How can a small helical protein cover exposed hydrophobic side chains while also satisfying the arginines, hydroxyls and backbone groups around them? That is the problem posed by this site on a DUF636 domain-containing protein from Colletotrichum, where largely nonpolar strands lie between more polar loops.

The target sequence: MADSITIKAQCLCKEHMFSASLAESALPLRAVCCHCTSCRRVTGSLYSSCAPWPNPSEDLSGLDKYSYSRHTDIFFCGGCSSKLFCRVVSTLGPAVYVVTGALENTPGLVEYSSHMFVGDTVDGGASVWLPPAKRWNGGRGSQELSLESSPASKGLLSASPPAGARASPSATPFHCHCRGVHLSLRSAADLKADPAEVSTTSCINPQSLKFKASADSCDSCRLTFGSDVNAWAFAPLTHIGFDVAGNSSPGLPEFPRSLAALRGAVTATRNRDARLGTLAVYDSSPDVERYFCSRCAANVFYAVRDRDGMVDIAVGLLHHPNGARAEGLLAWSYGKVGWDVDAAGGWREGIVTSVKSLSSEWMTPVREGQHIG

The starting minibinder, 73 residues long: MGLVEIFEEYPDVQEEGVEETLSLMKSAETEEDLMEEIHDFLMHLDSDDEEFDRKLDEFLQSLMEEFRKRMAA

Predicted starting complex, target first:
Amino acid sequence: MADSITIKAQCLCKEHMFSASLAESALPLRAVCCHCTSCRRVTGSLYSSCAPWPNPSEDLSGLDKYSYSRHTDIFFCGGCSSKLFCRVVSTLGPAVYVVTGALENTPGLVEYSSHMFVGDTVDGGASVWLPPAKRWNGGRGSQELSLESSPASKGLLSASPPAGARASPSATPFHCHCRGVHLSLRSAADLKADPAEVSTTSCINPQSLKFKASADSCDSCRLTFGSDVNAWAFAPLTHIGFDVAGNSSPGLPEFPRSLAALRGAVTATRNRDARLGTLAVYDSSPDVERYFCSRCAANVFYAVRDRDGMVDIAVGLLHHPNGARAEGLLAWSYGKVGWDVDAAGGWREGIVTSVKSLSSEWMTPVREGQHIG
Amino acid sequence: MGLVEIFEEYPDVQEEGVEETLSLMKSAETEEDLMEEIHDFLMHLDSDDEEFDRKLDEFLQSLMEEFRKRMAA
């Protein structure tokens, strides 16, 4: 068998590892990126990215399964939350797709071929920063969008952030697809919250009064999200609540205010606060805890013990009226992708380069109401 | 019953671009390409109505049978 290559997929904790062979001539694997609300809520990412897996009969029985829809199951590691596959089922037989974040960074392995449901993002979401490919308003074959087309497309795909969107609602809900995790984030301008000193230097831009947010390409994040570039919003624990109004439930405890309290509340085996729902935690390293929905595997929080009093929130969970990037809530670090060294030398390098290059055009000069990244 | 008519009967199962999706399926050149279009469509379909799913399955089987007849000729 001449010129075959082995491709590998794995979860973060390496409990689940898969291999398949295909001809080198079948590369690159063509990934479809979906930007719809459901894909953002089930991953925590701004998009999902899936490519055909060569073995449609792959044995997935060792993975946890979430019935995402009648025709689609998502398979993930129940221990570390890493999404690995989805299986589409019909009377014509199954197909198995691998999430591209699970794949090794081999040169030439994957290429993004299209962006679907960009219209569902309201603001173009991550599609405006990801490598150019056909952008569809809905599914494949729907209205194609471009920056050079109609005024409606320009509003959706603008290279500049929307003007004038400074204030957010008093609270922004965030939830996973199954709603087993359903929480709220109070506005960064909410001075009634009890921000720690860390929140003003680490989480909130003092000029815009928005939470700082950044794109990230670290290996641990791609493996758990299943997407190759992901996004985090930095938030003080004091800004997180159990409902849209925040702490409007008198007599009930507030959301935990320290990382130790958060972990203790999530892992409690007796008298666990039911409002925590399906929230679970994976110890990614001695200093890093990753919180996720145990039912649908959506990423929720990233917590570093050296940054007590705060968490990173997976941006794909945020339900904000400005759109998927929540520009009225978040101060993005444009032109940068965290841990970009993890993408170097392989197929992901081009993805990261695109995000840096395209989002750097959003780093406008500091004068006259222009966005400060 | 055709794909467009199925969606018209079940307005709670909304999908933008059904006519364009159908055109892509009908223009597929190989069975592998057709299955890819079908699976891509199903992957993003959100339905919990059993009768809709049954009618959709019947349509998809008829589509594949017609495709196979064309390729065999």
């Amino acid at each position: 068998m001449a010129d075959s290559i082995t491709i590998k997929a794995q979860c973060l904790c390496k409990e689940h590892m898969f291999s398949a062979s295909l001809a080198e001539s079948a590369l690159p694997l063509r990934a479809v990126c979906c930007h719809c609300t459901s894909c953002r809520r089930v991953t925590g990412s701004l998009y999902s990215s899936c490519a055909p897996w060569p073995n449609p009969s792959e044995d997935l029985s060792g993975l946890d399964k979430y019935s995402y829809s009648r025709h689609t199951d998502i398979f993930f590691c129940g221990g570390c939350s890493s999404k690995l596959f989805c299986r589409v089922v019909s009377t014509l037989g199954p197909a198995v797709y691998v999430v591209t974040g699970a794949l090794e960074n081999t040169p030439g392995l994957v290429e993004y071929s299209s962006h679907m449901f960009v219209g569902d993002t309201v603001d173009g979401g991550a599609s405006v920063w990801l490598p150019p490919a056909k952008r569809w308003n809905g599914g494949r074959g729907s209205q194609e969008l471009s920056l050079e087309s109609s005024p409606a497309s320009k509003g959706l795909l603008s290279a500049s952030p929307p003007a004038g969107a400074r204030a957010s609602p008093s609270a922004t809900p965030f939830h996973c697809h199954c709603r087993g995790v359903h929480l709220s984030l109070r506005s960064a301008a909410d001075l009634k919250a009890d921000p720690a000193e860390v929140s003003t230097t680490s989480c909130i831009n003092p000029q815009s009064l928005k939470f700082k947010a950044s794109a990230d390409s670290c290996d641990s994040c791609r493996l758990t999200f299943g997407s190759d570039v992901n996004a985090w919003a930095f938030a003080p624990l004091t800004h997180i609540g159990f409902d849209v109004a925040g702490n409007s439930s008198p007599g009930l405890p507030e959301f935990p205010r320290s990382l130790a309290a958060l972990r203790g509340a999530v892992t409690a085996t007796r008298n666990r606060d039911a409002r925590l729902g399906t929230l679970a935690v994976y110890d990614s390293s001695p200093d890093v805890e990753r919180y996720f929905c145990s039912r649908c595997a959506a990423n929720v929080f990233y917590a570093v013990r050296d940054r007590d009093g705060m968490v990173d929130i997976a941006v794909g969970l945020l339900h904000h009226p400005n759109g998927a990037r929540a520009e009225g809530l978040l101060a993005w670090s444009y032109g940068k992708v965290g841990w970009d060294v993890d993408a170097a030398g392989g197929w992901r390098e081009g993805i990261v380069t695109s995000v840096k290059s395209l989002s750097s055009e959003w780093m406008t000069p500091v004068r006259e109401g222009q966005h400060i990244g | 019953m055709g794909l467009v008519e199925i969606f018209e009967e079940y307005p709670d199962v909304q999908e933008e671009g059904v006519e364009e999706t159908l055109s892509l399926m009908k223009s597929a050149e190989t069975e592998e390409d057709l299955m890819e279009e079908i699976h891509d469509f199903l992957m993003h379909l959100d339905s919990d109505d059993e009768e809709f799913d049954r009618k959709l399955d019947e349509f998809l089987q008829s589509l594949m049978e017609e495709f196979r007849k064309r390729m065999a000729a």

Every structure and outcome here is computed, and none has been tested at the bench.

The binder lays its third helix across the strands, with His39, Met43 and His44 facing the target. On one side, its Glu37 and Asp40 pair with target Arg140. On the other, its fourth helix meets target Arg70, Thr91 and Leu92. Each candidate is made from, and compared with, the best design so far, which we call the template.

What happens with L60Y/Q61S, in the fourth helix? Leu60 only grazes target Leu92, while Gln61 rests against target Thr91 and hydrogen-bonds to it. Computed binding goes down, and the template stays. The candidate cannot be placed reliably on the target, so its contacts offer no explanation, though serine may be too short to reach Thr91.

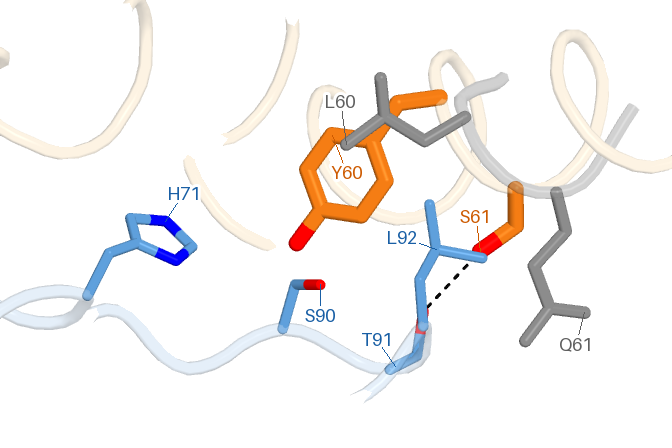
L60Y/Q61S near target Thr91 and Leu92, with old side chains gray, new ones orange and target residues blue. The close-ups each come from a single predicted structure, whose polar contacts are dashed; the text goes by what most predictions agree on, which may be fewer bonds.

Does reversing a charge with E16R matter? Glu16 sits in a binder loop and hydrogen-bonds to target Asn137. Computed binding is essentially unchanged, and the edit is not kept. Arginine forms a salt bridge with target Asp120, bonds to the backbone of Asn137 and lies against Asn137 and Gly138. These gains may only repay the cost of ordering and desolvating a long, charged side chain.

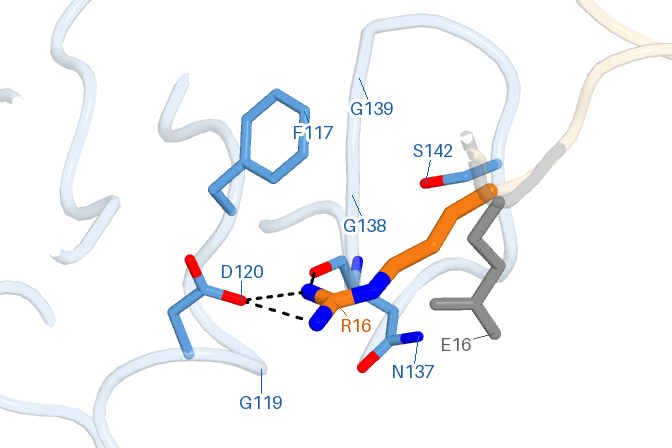
E16R beside target Asp120, Asn137 and Gly138.

What does one extra methylene do in D53E? Asp53, in the fourth helix, leans on target Arg70 and forms a salt bridge with it. The predicted effect is positive, and this candidate becomes the template. Glu53 still touches Arg70 but trades the salt bridge for a hydrogen bond to target His71. Elsewhere, binder Asp57 gains a hydrogen bond to target Thr91, and binder Ile38 leaves target Leu92. The longer reach plausibly seats the helix better.

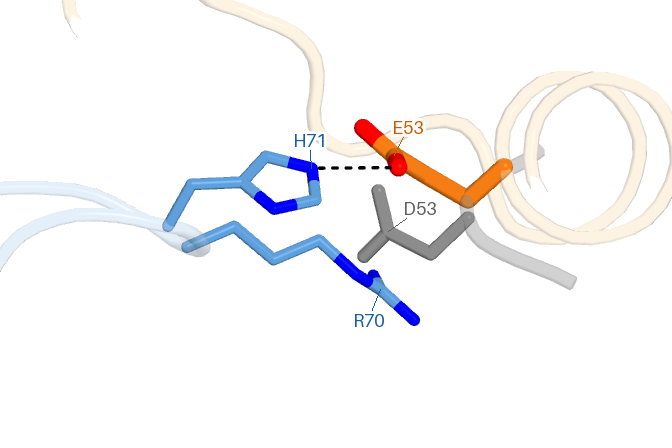
D53E with target Arg70 and His71.

Suppose two acids are replaced, in E37Q/D57I: what follows? Glu37 pairs with target Arg140, and Asp57 touches and hydrogen-bonds to target Thr91. The predicted effect is negative, so both acids stay. No dependable bound arrangement emerges. Glutamine lacks the charge and isoleucine the hydrogen-bonding group, and either loss could be responsible.

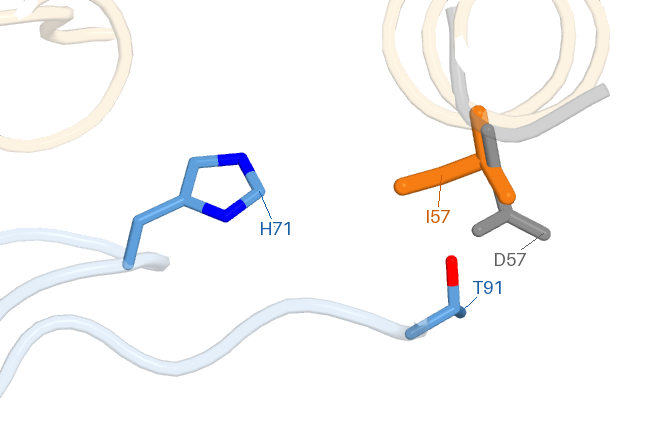
D57I, one edit of the pair, near target His71 and Thr91.

How does the third helix take M35V/H44M? Met35 touches target Leu92, and His44 nestles among target Cys34, Met116 and Phe117. Computed binding goes down, and neither edit is carried forward. Met44 keeps the same neighbours, but Val35 makes no lasting contact, although binder Ile38 returns to Leu92. Valine may be too short, or methionine a poor substitute for a ring.

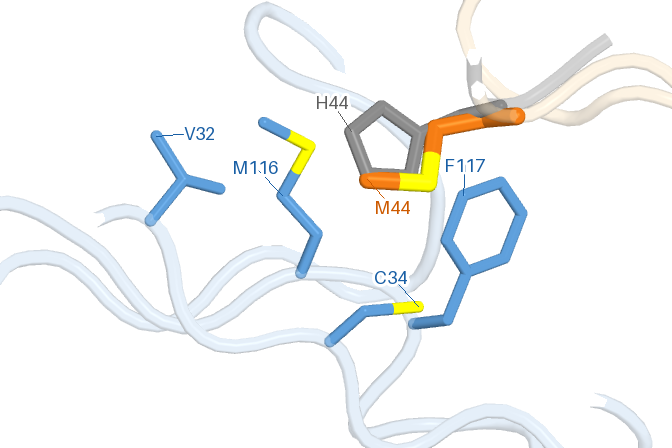
H44M among target Val32, Cys34, Met116 and Phe117.

What about an aromatic ring in the binder loop, E15Y? Glu15 hardly reaches target Phe117 and Gly139. Computed binding goes up, and Tyr15 joins the template. It lies against both residues, while binder Glu16 settles onto target Asn137 and Gly138 and forms a main-chain hydrogen bond with Gly139. The ring probably covers this surface better than a carboxylate does, steadying the loop.

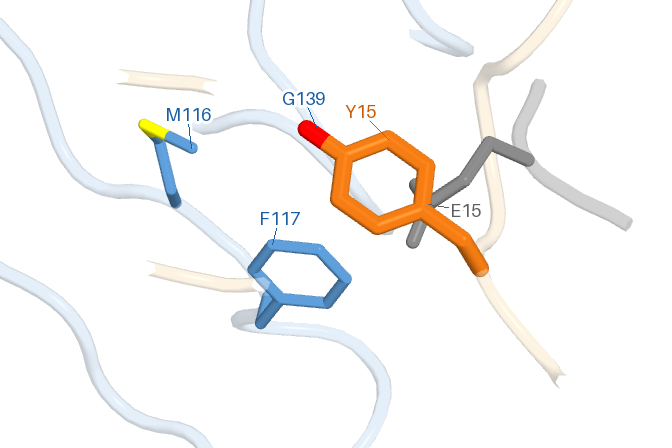
E15Y beside target Met116, Phe117 and Gly139.

And a ring in the third helix, L42F? Leu42 rests on target His71. The predicted effect is strongly negative, and leucine stays. Phe42 touches target His71 and Ser90, and binder Glu53 gains a salt bridge to target Arg70. However, binder His39 loses target Val88 and its hydrogen bond to the Gly93 backbone, while binder Gln61 loses its bond to target Thr91. The bulkier ring seems to push other residues out of position.

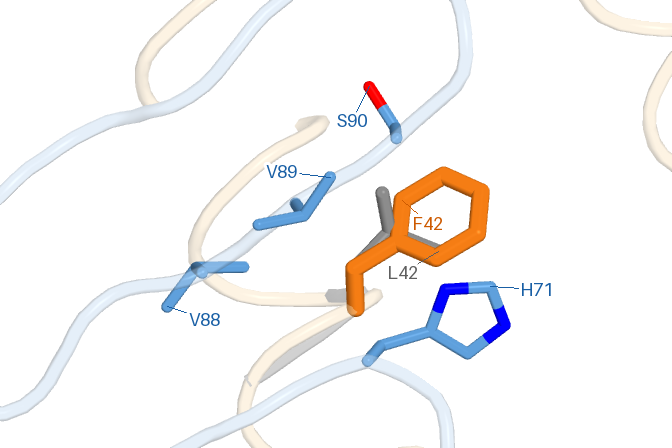
L42F near target His71, Val88 and Ser90.

Which way does E16Y/E53R move things? Glu16 lies along the target loop from Asn137 to Gly139, while Glu53 touches target Arg70 and His71, bonding to the latter. Computed binding goes down sharply, and the template stands. Tyr16 touches target Phe117 and Gly138 and keeps the main-chain bond, but loses Asn137. Arg53 bonds to the backbone of Arg70 instead of to His71. Despite added contacts elsewhere, the lost bonds or the positive charge beside Arg70 may be costly.

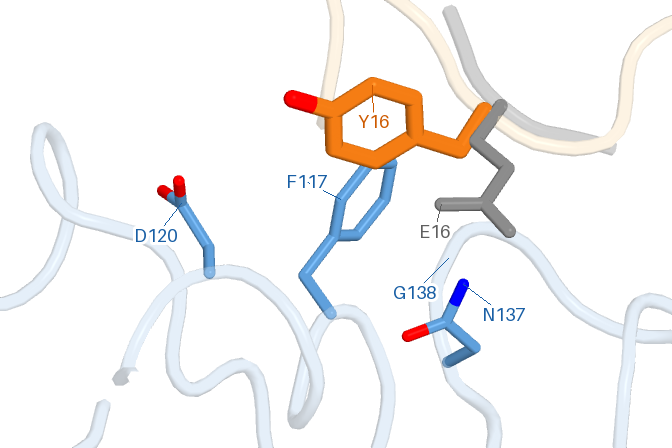
E16Y with target Phe117, Asp120, Asn137 and Gly138.

What comes of removing one ring and adding another, in Y15M/M64F? Tyr15 covers target Phe117 and Gly139, and Met64, in the fourth helix, touches target Leu92. The pair has a negative predicted effect and is set aside. Phe64 still meets Leu92, but Met15 finds no stable partner, and binder Glu16 loses its hold on target Gly138 and Gly139. This fits a steadying role for tyrosine, though Phe64 may share the blame.

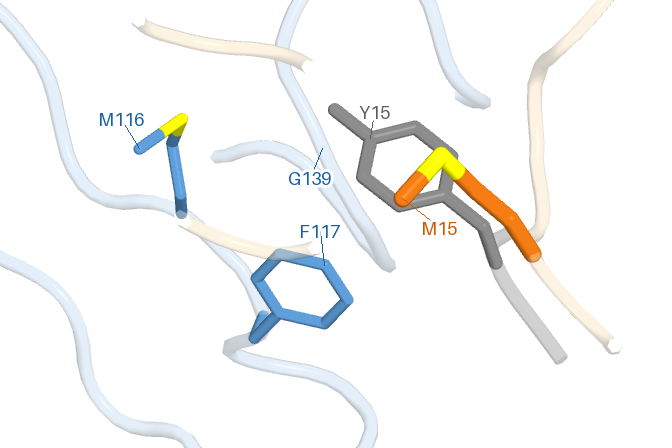
Y15M near target Met116, Phe117 and Gly139.

How does a more hydrophobic fourth helix fare, with E53Y/Q61I? Glu53 and Gln61 hydrogen-bond to target His71 and Thr91, respectively. Computed binding goes down, leaving the template as it is. Tyr53 lies against target Arg70 and His71, and Ile61 against Thr91, but both hydrogen bonds vanish. Touching these polar groups is apparently not enough, even with new contacts elsewhere.

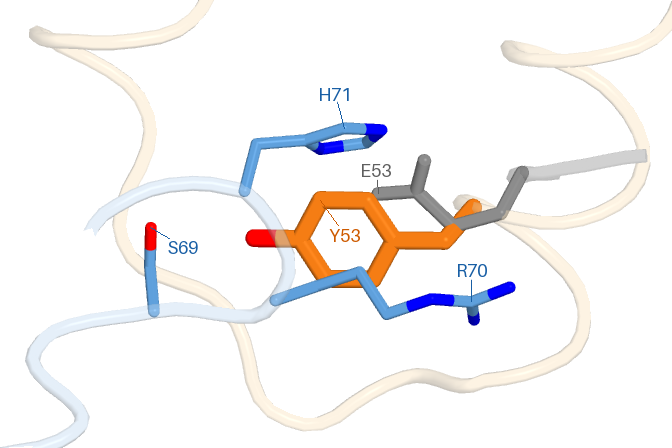
E53Y beside target Ser69, Arg70 and His71.

What if H44A trims a side chain to a methyl group? His44 spans target Cys34, Met116 and Phe117. Here the predicted effect is negative, and histidine remains. Ala44 reaches only Phe117, while binder Tyr15 and Glu16 slip off target Phe117 and Gly138, respectively. Histidine likely fills this patch and helps position the binder loop too.

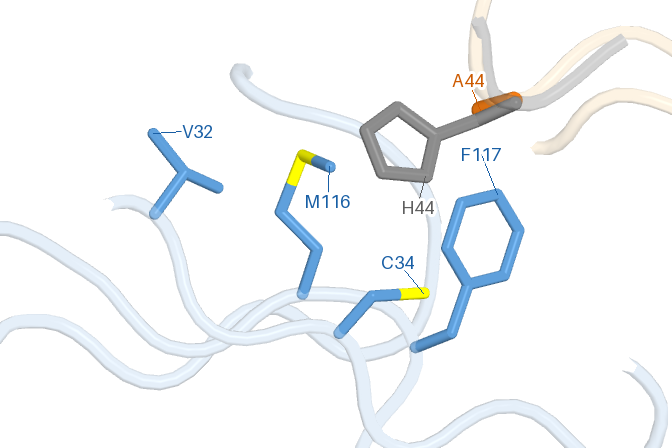
H44A among target Val32, Cys34, Met116 and Phe117.

Does the second helix respond to E20H? Glu20 lies against target Gly141 and Ser142. The predicted effect is about neutral, so the template keeps glutamate. His20 touches only Gly141, which suggests that neither the negative charge nor the Ser142 contact contributes much.

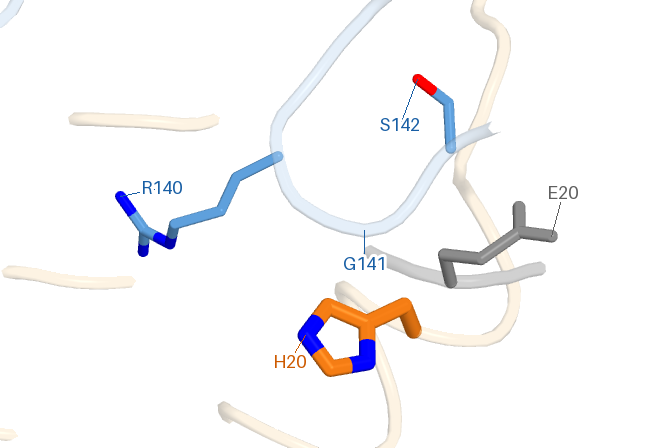
E20H near target Arg140, Gly141 and Ser142.

What happens when two third-helix acids exchange lengths, in E36D/D40E? Glu36 just brushes target Tyr97, and Asp40 forms a salt bridge with target Arg140. Computed binding goes up by a large margin, making this the template. Asp36 still only brushes Tyr97 and Glu40 still pairs with Arg140, so these contacts do not explain the gain. A longer acid might make a less strained salt bridge, but neither edit is tested alone.

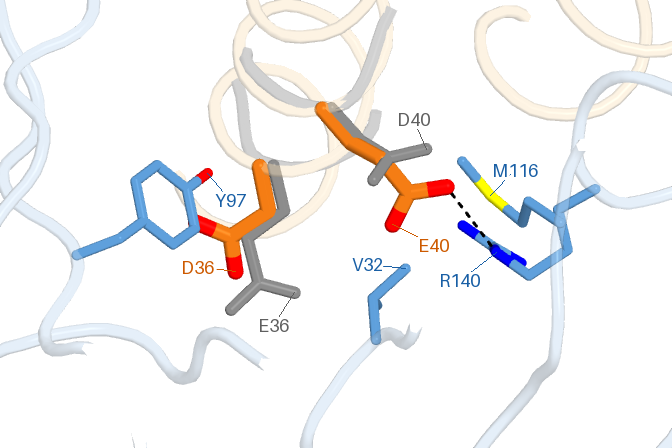
E36D/D40E with target Val32, Tyr97, Met116 and Arg140.

That candidate is the best overall, carrying E15Y/E36D/D40E/D53E, with computed binding far above that of the start.

Its sequence: MGLVEIFEEYPDVQYEGVEETLSLMKSAETEEDLMDEIHEFLMHLDSDDEEFERKLDEFLQSLMEEFRKRMAA

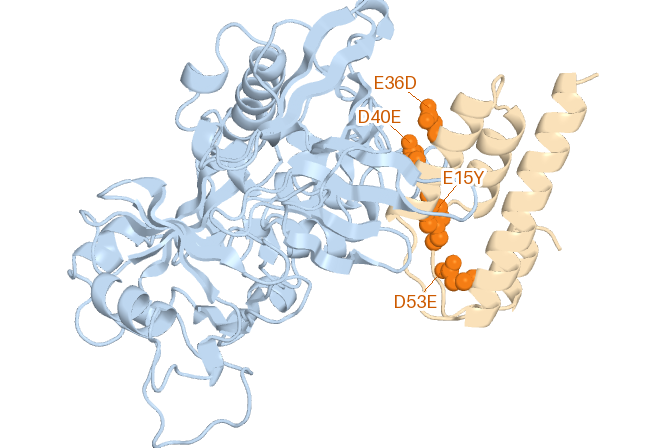
The final complex, with the target pale blue, the binder pale orange and side chains that differ from the start as orange spheres.

So what does this target want? At the centre, the predictions favor a helix presenting His39 and Met43 to target Val88 and Tyr97, His44 to target Cys34, Met116 and Phe117, and Leu42 to target His71. Binder Met35 and Met64 cover target Leu92, and a ring at binder position 15 covers target Phe117 and Gly139.

Around that centre, they favor polar side chains with enough reach: binder Glu37 and Glu40 for target Arg140, Glu50 and Glu53 for target Arg70 and His71, and Asp57 and Gln61 for target Thr91. Binder position 16 tolerates arginine, and position 20 histidine. The predictions argue against phenylalanine at binder position 42, against alanine at 44 and, less certainly because the edits come in pairs, against trading the rim's hydrogen bonds for hydrophobic contact.